Scientist: What surface does the binder cover on this SH3b domain-containing protein from an unclassified Pseudoalteromonas?

Target: MKRVVALLILLTSHAAISQQLDLGINFVNVDSLNVRELPNSNSKVVGKKIFRQGVDVLEYQGDWAKISFYNEGKVSMKWISASYLVKTRPDNKKNKYELNAIKEQIPRSSNEKAGYFLLYTEVVNGNFITLHERTSSASTGYTKTEFNCNTKQYRVLGYTERHIENIYFDDTPTNWAYSRQGSSKYDLINYVCSTKR

Starting binder: MEKEIIEAVEEGNEDKLQSILREVLDYFDKETLEKSVMFVVEVGQKKGKTKFVLNALFEFAEENDLGGLVIKLEKIKKEIEK

Predicted complex (target, then binder):
């Protein structure tokens, strides 16, 4: 009995050490998680991580995880609460879509063989929000894009090759950008702006 | 990582390629991102996809406000077009 209790204590100690040594990629399991300058809840918030976003954990200190933090072209060491991290990327429950039954083909201005199909179109505050599929013999992918037909600027809101319900809003979408002639975003914008306005 | 980049370049899959690089940007340091960009250029040249990778990389740089990368890509483009 005493030796079995001692073994259980050792196994518990190894599990606790293993949890403190769960270094490397972990995933945020809350909608929003503050990134802080120091490992305490009173320190300056210097950034934010969002649900399902990965973090590279370098070290644990109590309930805090030290992470690699890439911001404005620089990598630094910052802190997040470890209690909101999980080892497996959570499923994206928030990204279900009720798609149109009809897939409109988006004409390509390049010789790419993959098919591009518009699945969903919405106008929000003068901008289009679209979901399109790219299908080839090798794979199918889905992209959510927002763009303005007057400026011709776009930003990417999400991408997935899994089931379409796994695409999600990125709380940090890309910056506004101009598409390059010949790119799929260029053709998407031109098709939607010429046919859906 | 490298296998997925090669697949995206071979297929001409802009969104996949840019998504992979966005993950590198989000998770890794600047040195790793620069190595990944140079690998994309190398694969593009080897696979006869130079125009495709340059367009995708310029879009990626603008999408993520990477002005230094734009300057580097302009130099790379000029060297290739010599």
């Amino acid at each position: 009995m005493k030796r079995v209790v001692a073994l259980l204590i050792l196994l518990t100690s190894h599990a606790a050490i293993s949890q403190q040594l769960d270094l490397g990629i972990n995933f945020v399991n809350v909608d929003s998680l503050n990134v802080r300058e120091l490992p305490n809840s009173n320190s300056k918030v210097v950034g934010k991580k969002i649900f399902r976003q990965g973090v590279d954990v370098l070290e644990y200190q109590g309930d805090w995880a030290k992470i690699s933090f890439y911001n404005e072209g620089k990598v630094s060491m910052k802190w997040i609460s470890a209690s909101y991290l999980v080892k497996t990327r959570p499923d994206n429950k928030k990204n279900k879509y009720e798609l149109n039954a009809i897939k409109e083909q988006i004409p390509r201005s390049s010789n790419e063989k993959a098919g591009y199909f518009l699945l969903y179109t919405e106008v929000v505050n003068g901008n289009f929000i679209t979901l399109h599929e790219r299908t080839s013999s090798a794979s199918t992918g889905y992209t959510k894009t927002e763009f303005n037909c007057n400026t011709k600027q776009y930003r990417v809101l999400g991408y997935t090759e899994r089931h379409i319900e796994n695409i999600y809003f990125d709380d940090t979408p890309t910056n506004w950008a101009y598409s390059r002639q010949g790119s799929s975003k260029y053709d998407l914008i031109n098709y939607v702006c010429s046919t859906k306005r | 990582m490298e296998k997925e980049i090669i697949e995206a370049v071979e297929e001409g899959n802009e969104d996949k390629l840019q998504s992979i690089l966005r993950e590198v940007l989000d998770y890794f340091d600047k040195e790793t991102l620069e190595k990944s960009v140079m690998f994309v250029v190398e694969v593009g040249q080897k696979k006869g996809k130079t125009k495709f990778v340059l367009n995708a990389l310029f879009e990626f740089a603008e999408e993520n406000d990477l002005g230094g990368l734009v300057i580097k890509l302009e130099k790379i483009k000029k060297e290739i077009e010599k």

Colleague: A face of strands, bordered by a long loop running into a helix. The binder meets it mainly with its second and fourth helices. Every structure and outcome here is computed, and none is measured.

Scientist: The first reference is the starting binder. What if its Asp15 goes to Arg, Arg22 to Glu and Glu63 to Arg?

Colleague: Predicted affinity is far lower, with no reliable placement. Asp15 and Glu63 both form salt bridges with target Lys185, which arginines could repel, though the swaps aren't separated.

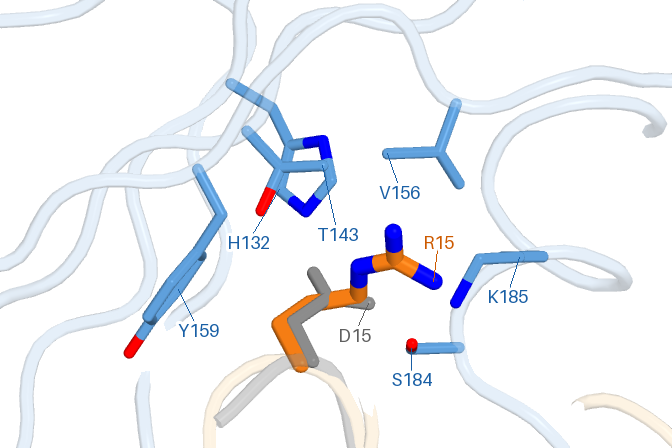
Asp15 to Arg overlaid on the reference near target His132, Thr143 and Lys185, with the old side chain gray, the new orange and target residues blue. In every panel, a dashed line is a polar contact in that particular model; the discussion ignores those that don't recur across predictions.

Scientist: What about Asn13 to Asp, Lys16 to Arg and Asn64 to Met?

Colleague: Predicted binding is greatly reduced. Asn13 rests against target Arg134 and Lys16 pairs with target Glu161, but the variant has no dependable pose to explain the loss.

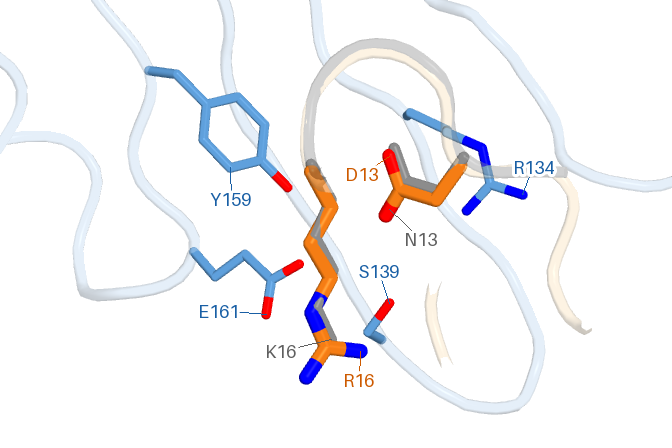
Asn13 to Asp and Lys16 to Arg, overlaid near target Arg134 and Glu161.

Scientist: And Gly12 to Asp, Asp15 to Phe and Leu33 to Lys?

Colleague: That is much less likely to bind, by the model, and its position is uncertain. Phenylalanine cannot keep Asp15's hydrogen bonds to target His132 and Thr143. The other swaps, with little target contact to lose, might disturb the fold.

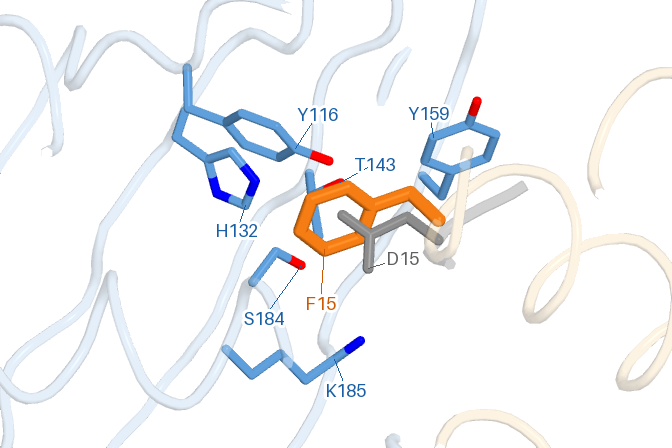
Asp15 to Phe, overlaid near target His132, Thr143 and Lys185.

Scientist: Suppose Asp15 goes to Glu, Arg22 to Phe and Glu63 to Met.

Colleague: It is predicted to bind far worse, without a trustworthy pose. Among the possible causes, methionine lacks the carboxylate that engages target Tyr154 and Lys185, and phenylalanine cannot replace Arg22's hydrogen bond to the target's Thr172 backbone.

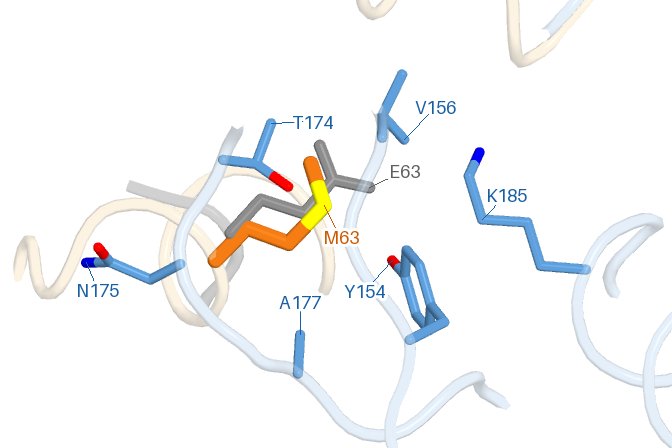
Glu63 to Met, overlaid near target Tyr154, Thr174 and Lys185.

Scientist: How about Glu14 to Met, Asn55 to Asp and Glu59 to Asp?

Colleague: Predicted affinity is much lower, and no convincing complex emerges. The original residues hydrogen-bond to the target's Arg180-to-Ser184 stretch, which may demand particular lengths and polar groups.

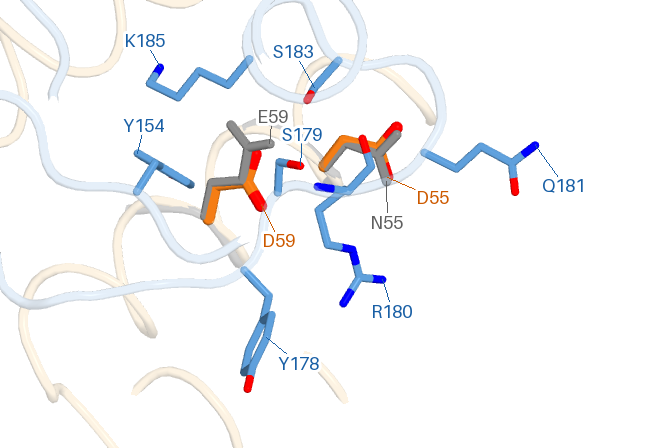
Glu59 to Asp and Asn55 to Asp, overlaid near target Arg180, Gln181 and Ser183.

Scientist: What does a step with Lys16 to Arg, Ser19 to His and Asp65 to Gly do?

Colleague: Predicted binding is improved, making this the reference. Arg16 keeps the salt bridge to target Glu161, His19 lies against target Tyr159 as serine did, and position 65 stays peripheral. Binder Tyr27 and Glu59 gain packing, but no single swap can take credit.

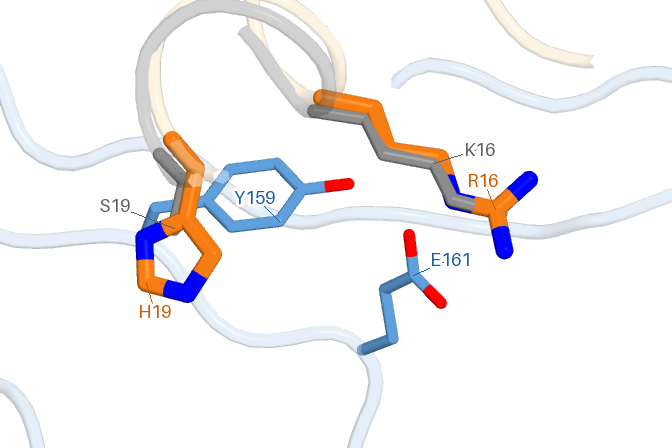
Lys16 to Arg and Ser19 to His beside target Tyr159 and Glu161.

Scientist: And Gln18 to Ile alone, in the second helix?

Colleague: It is predicted to bind more weakly. Glutamine's amide hydrogen-bonds to target Lys185, while the nonpolar isoleucine finds no lasting contact. Binder Tyr27 also loses packing.

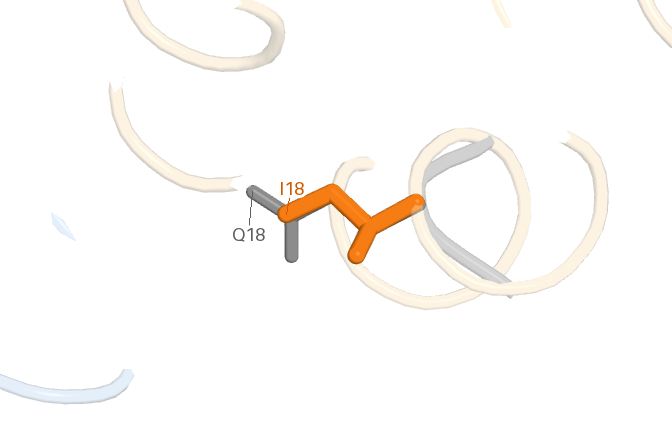
Gln18 to Ile, with the old binder overlaid on the new pose.

Scientist: What about Asn13 to Trp, in the loop before that helix?

Colleague: Predicted affinity is far higher, and it becomes the reference. Asparagine packs only against target Arg134, whereas tryptophan also covers Thr140, Gly141, Tyr159 and Glu161. Its broad ring probably buries more surface, outweighing binder Asp15's lost bond to target His132.

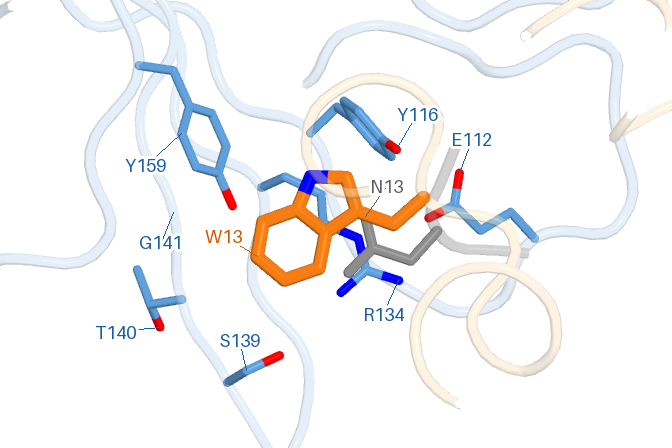
Asn13 to Trp among target Arg134, Thr140, Gly141 and Tyr159.

Scientist: Then Glu14 to Ala, Glu62 to Arg and Asn64 to Glu?

Colleague: Predicted binding is sharply reduced. Ala14 gives up the hydrogen bonds to target Ser184, and Arg62 trades the target's Tyr178 backbone for Tyr70. The binder shifts, and Glu64's new salt bridge to target Arg89 apparently cannot compensate.

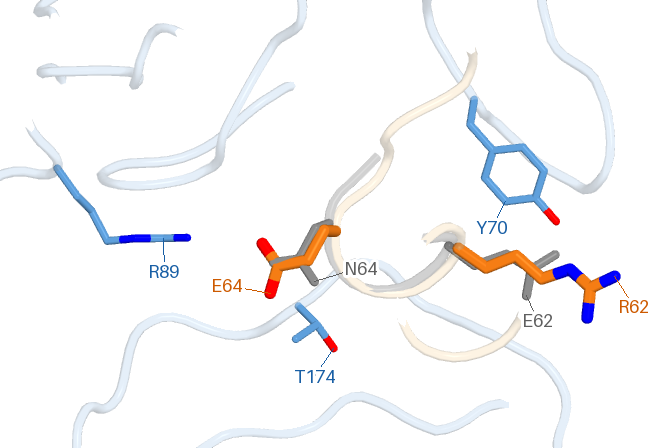
Glu62 to Arg and Asn64 to Glu near target Tyr70 and Arg89.

Scientist: How do Gly12 to Ala, Glu59 to Arg and Glu62 to Asp fare?

Colleague: The model finds binding much less likely and gives no firm placement. Glu59 pairs with target Lys185 in the reference, so reversing its charge is one suspect. Asp62 may also be too short to reach the target's Tyr178 backbone.

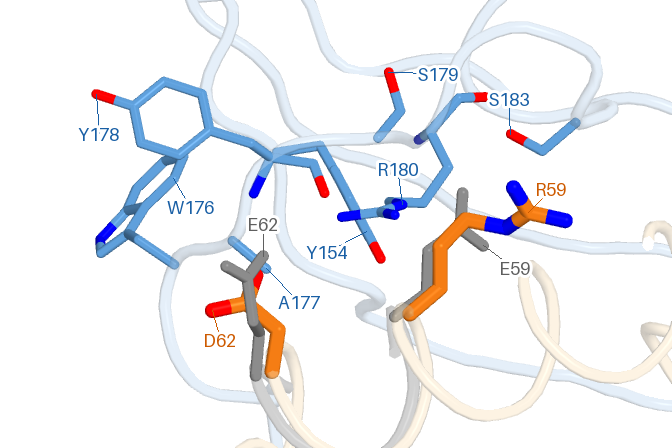
Glu62 to Asp and Glu59 to Arg, overlaid near target Tyr178, Arg180 and Ser183.

Scientist: What about Asp15 to Phe by itself?

Colleague: It is predicted to bind worse. The ring packs widely, against target His132, Thr143, Val156, Tyr159 and Lys185, but loses the hydrogen bond to Thr143 and the salt bridge to Lys185. Polar pairing seems to matter more here than bulk.

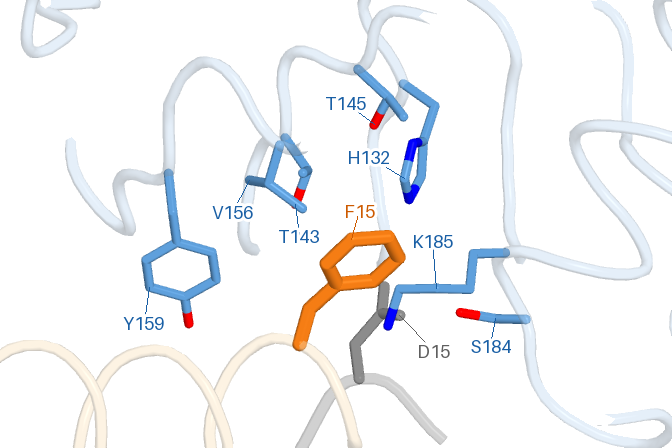
Asp15 to Phe among target His132, Thr143, Val156 and Lys185.

Scientist: And Arg22 to Lys?

Colleague: Predicted affinity is much lower. Lysine keeps the charge and the bond to the target's Thr172 backbone, and adds packing on Thr174. Binder Asn55 and Glu59 lose contacts elsewhere, but that hardly explains so large a drop.

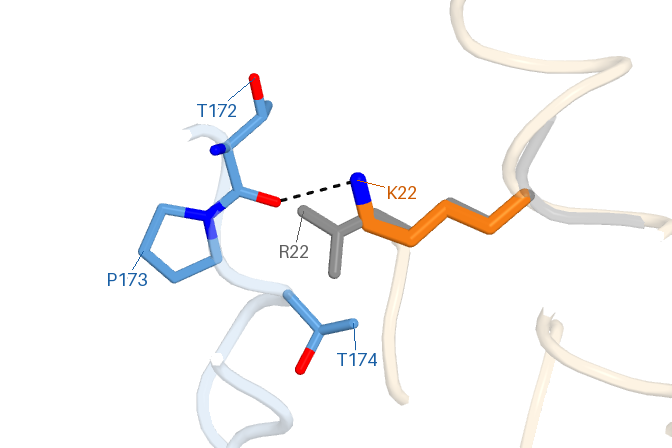
Arg22 to Lys beside target Thr172, Pro173 and Thr174.

Scientist: What happens with Lys77 to Tyr, in the fifth helix?

Colleague: It is predicted to bind more tightly and becomes the reference. Lys77 sits near target Arg180, and tyrosine makes no persistent contact, so relief of charge repulsion is the likely gain. Binder Asn55 also picks up a hydrogen bond to that arginine.

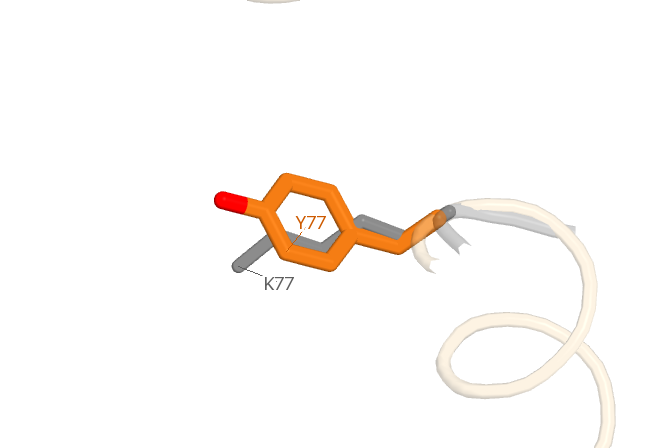
Lys77 to Tyr, with the old binder overlaid on the new pose.

Scientist: Suppose Trp13 goes back to Asn.

Colleague: Predicted binding is reduced. The position's packing shrinks to target Arg134 alone. Binder Asp15 regains its bond to target His132, but the ring's coverage appears to be worth more.

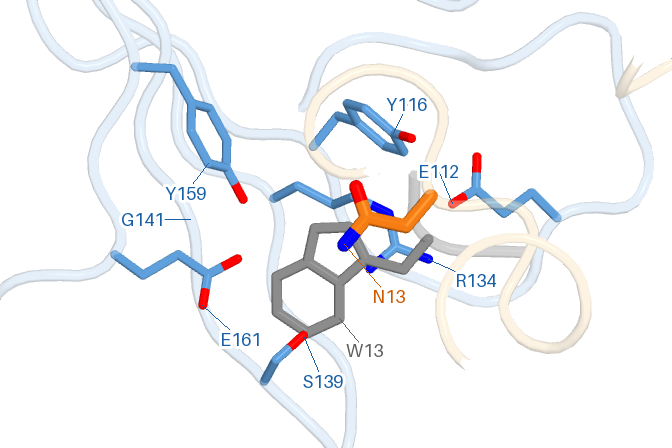
Trp13 to Asn near target Arg134, Ser139, Gly141 and Tyr159.

Scientist: And Arg22 to Trp?

Colleague: That is predicted to bind far more weakly. Tryptophan lies against target Arg89, removing a like-charge pairing, but loses the Thr172 backbone bond. Since lysine keeps that bond and also fares poorly, arginine's particular reach and shape may matter.

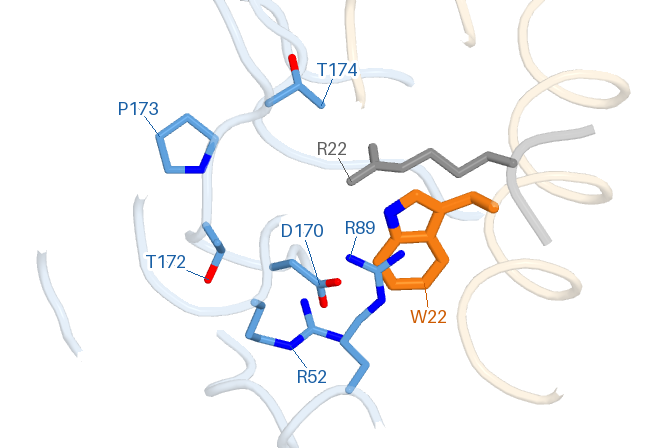
Arg22 to Trp near target Arg89 and Thr172.

Scientist: What about Arg16 to Tyr, Leu25 to Asp and Glu62 to Gln?

Colleague: Predicted affinity is far lower. Tyr16 forfeits the salt bridge to target Glu161, Asp25 loses a light touch on target Ile25, and Gln62 only grazes the target's long loop. The binder shifts and its Arg22 releases target Thr172, so blame is hard to assign.

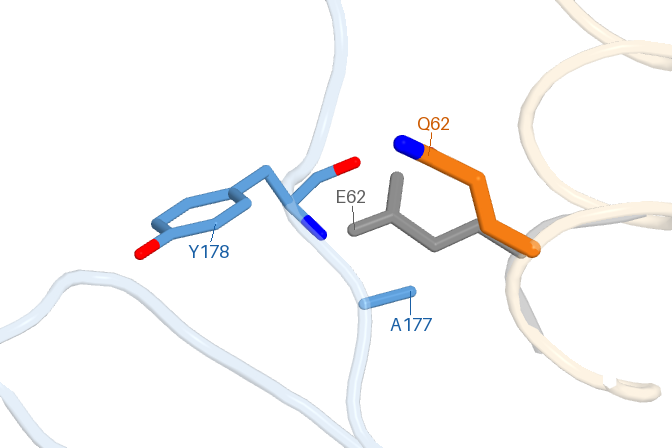
Glu62 to Gln near target Ala177 and Tyr178.

Scientist: And Glu11 to Asp, Phe52 to Ser and Glu62 to Gln?

Colleague: This is predicted to bind better and becomes the reference. In a shifted pose, Gln62 keeps the packing on target Tyr70 and Ala177 and adds a bond to the Tyr178 backbone. Asp11 retains a backbone bond to target Arg134 but loses the salt bridge, and position 52 stays off the interface. Gln62 is evidently tolerated, though its own contribution isn't isolated.

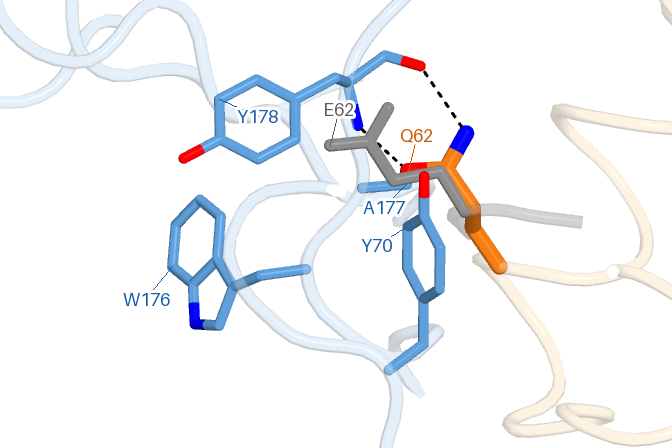
Glu62 to Gln beside target Tyr70, Ala177 and Tyr178.

Scientist: How about Asp15 to Glu, Glu23 to Asn and Asn64 to Met?

Colleague: Predicted affinity is lower. The longer Glu15 hydrogen-bonds to target His132 and Ser184 instead of Thr143 and loses the Lys185 salt bridge. Positions 23 and 64 have little contact either way, but binder Arg22 loses its bond to target Thr172, so the cause may be shared.

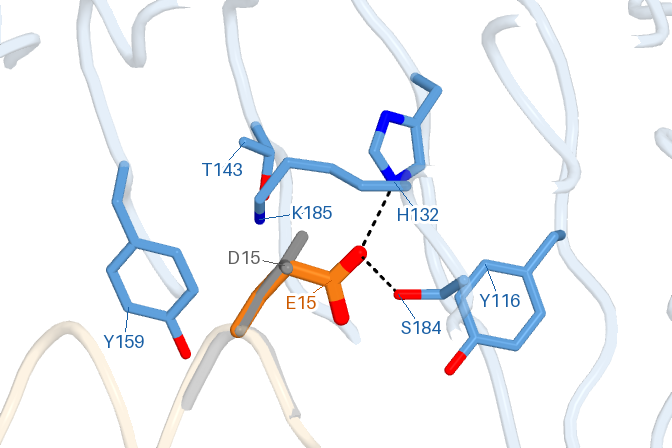
Asp15 to Glu near target His132, Thr143, Ser184 and Lys185.

Scientist: Which design comes out best overall?

Colleague: The one carrying Asp11, Trp13, Arg16, His19, Ser52, Gln62, Gly65 and Tyr77. It is predicted to bind far better than the start, with a confidently modelled interface.

Final binder: MEKEIIEAVEDGWEDRLQHILREVLDYFDKETLEKSVMFVVEVGQKKGKTKSVLNALFEFAQENGLGGLVIKLEKIYKEIEK

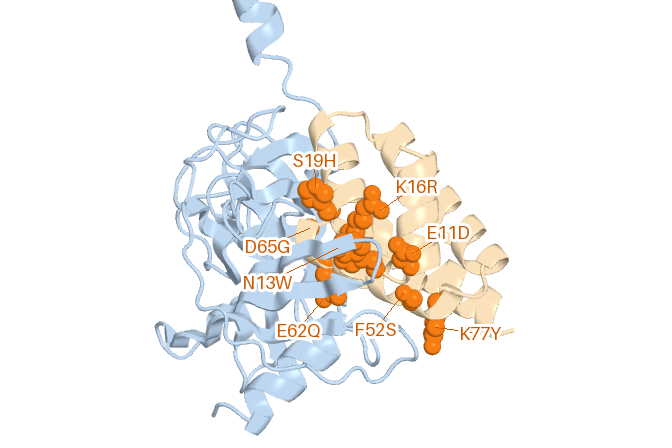
The final complex, with the target pale blue, the binder pale orange and changed side chains as orange spheres.

Scientist: So what does this target want from a binder?

Colleague: The predictions favor a broad aromatic at binder position 13, covering target Arg134 and the Ser139-to-Gly141 stretch, and polar partners around target Lys185: Asp15, Gln18, Glu59 and Glu63. They favor arginine specifically at 22, facing target Thr172, and a neutral residue over lysine at 77, near target Arg180.

With support only from combined swaps, they also favor a positive residue at 16 for target Glu161, and hydrogen-bonding side chains at 14, 55 and 62 along the target's Tyr178-to-Ser184 stretch. They argue against hydrophobic replacements at 15, 18 and 22, and probably against positive charges facing target Lys185.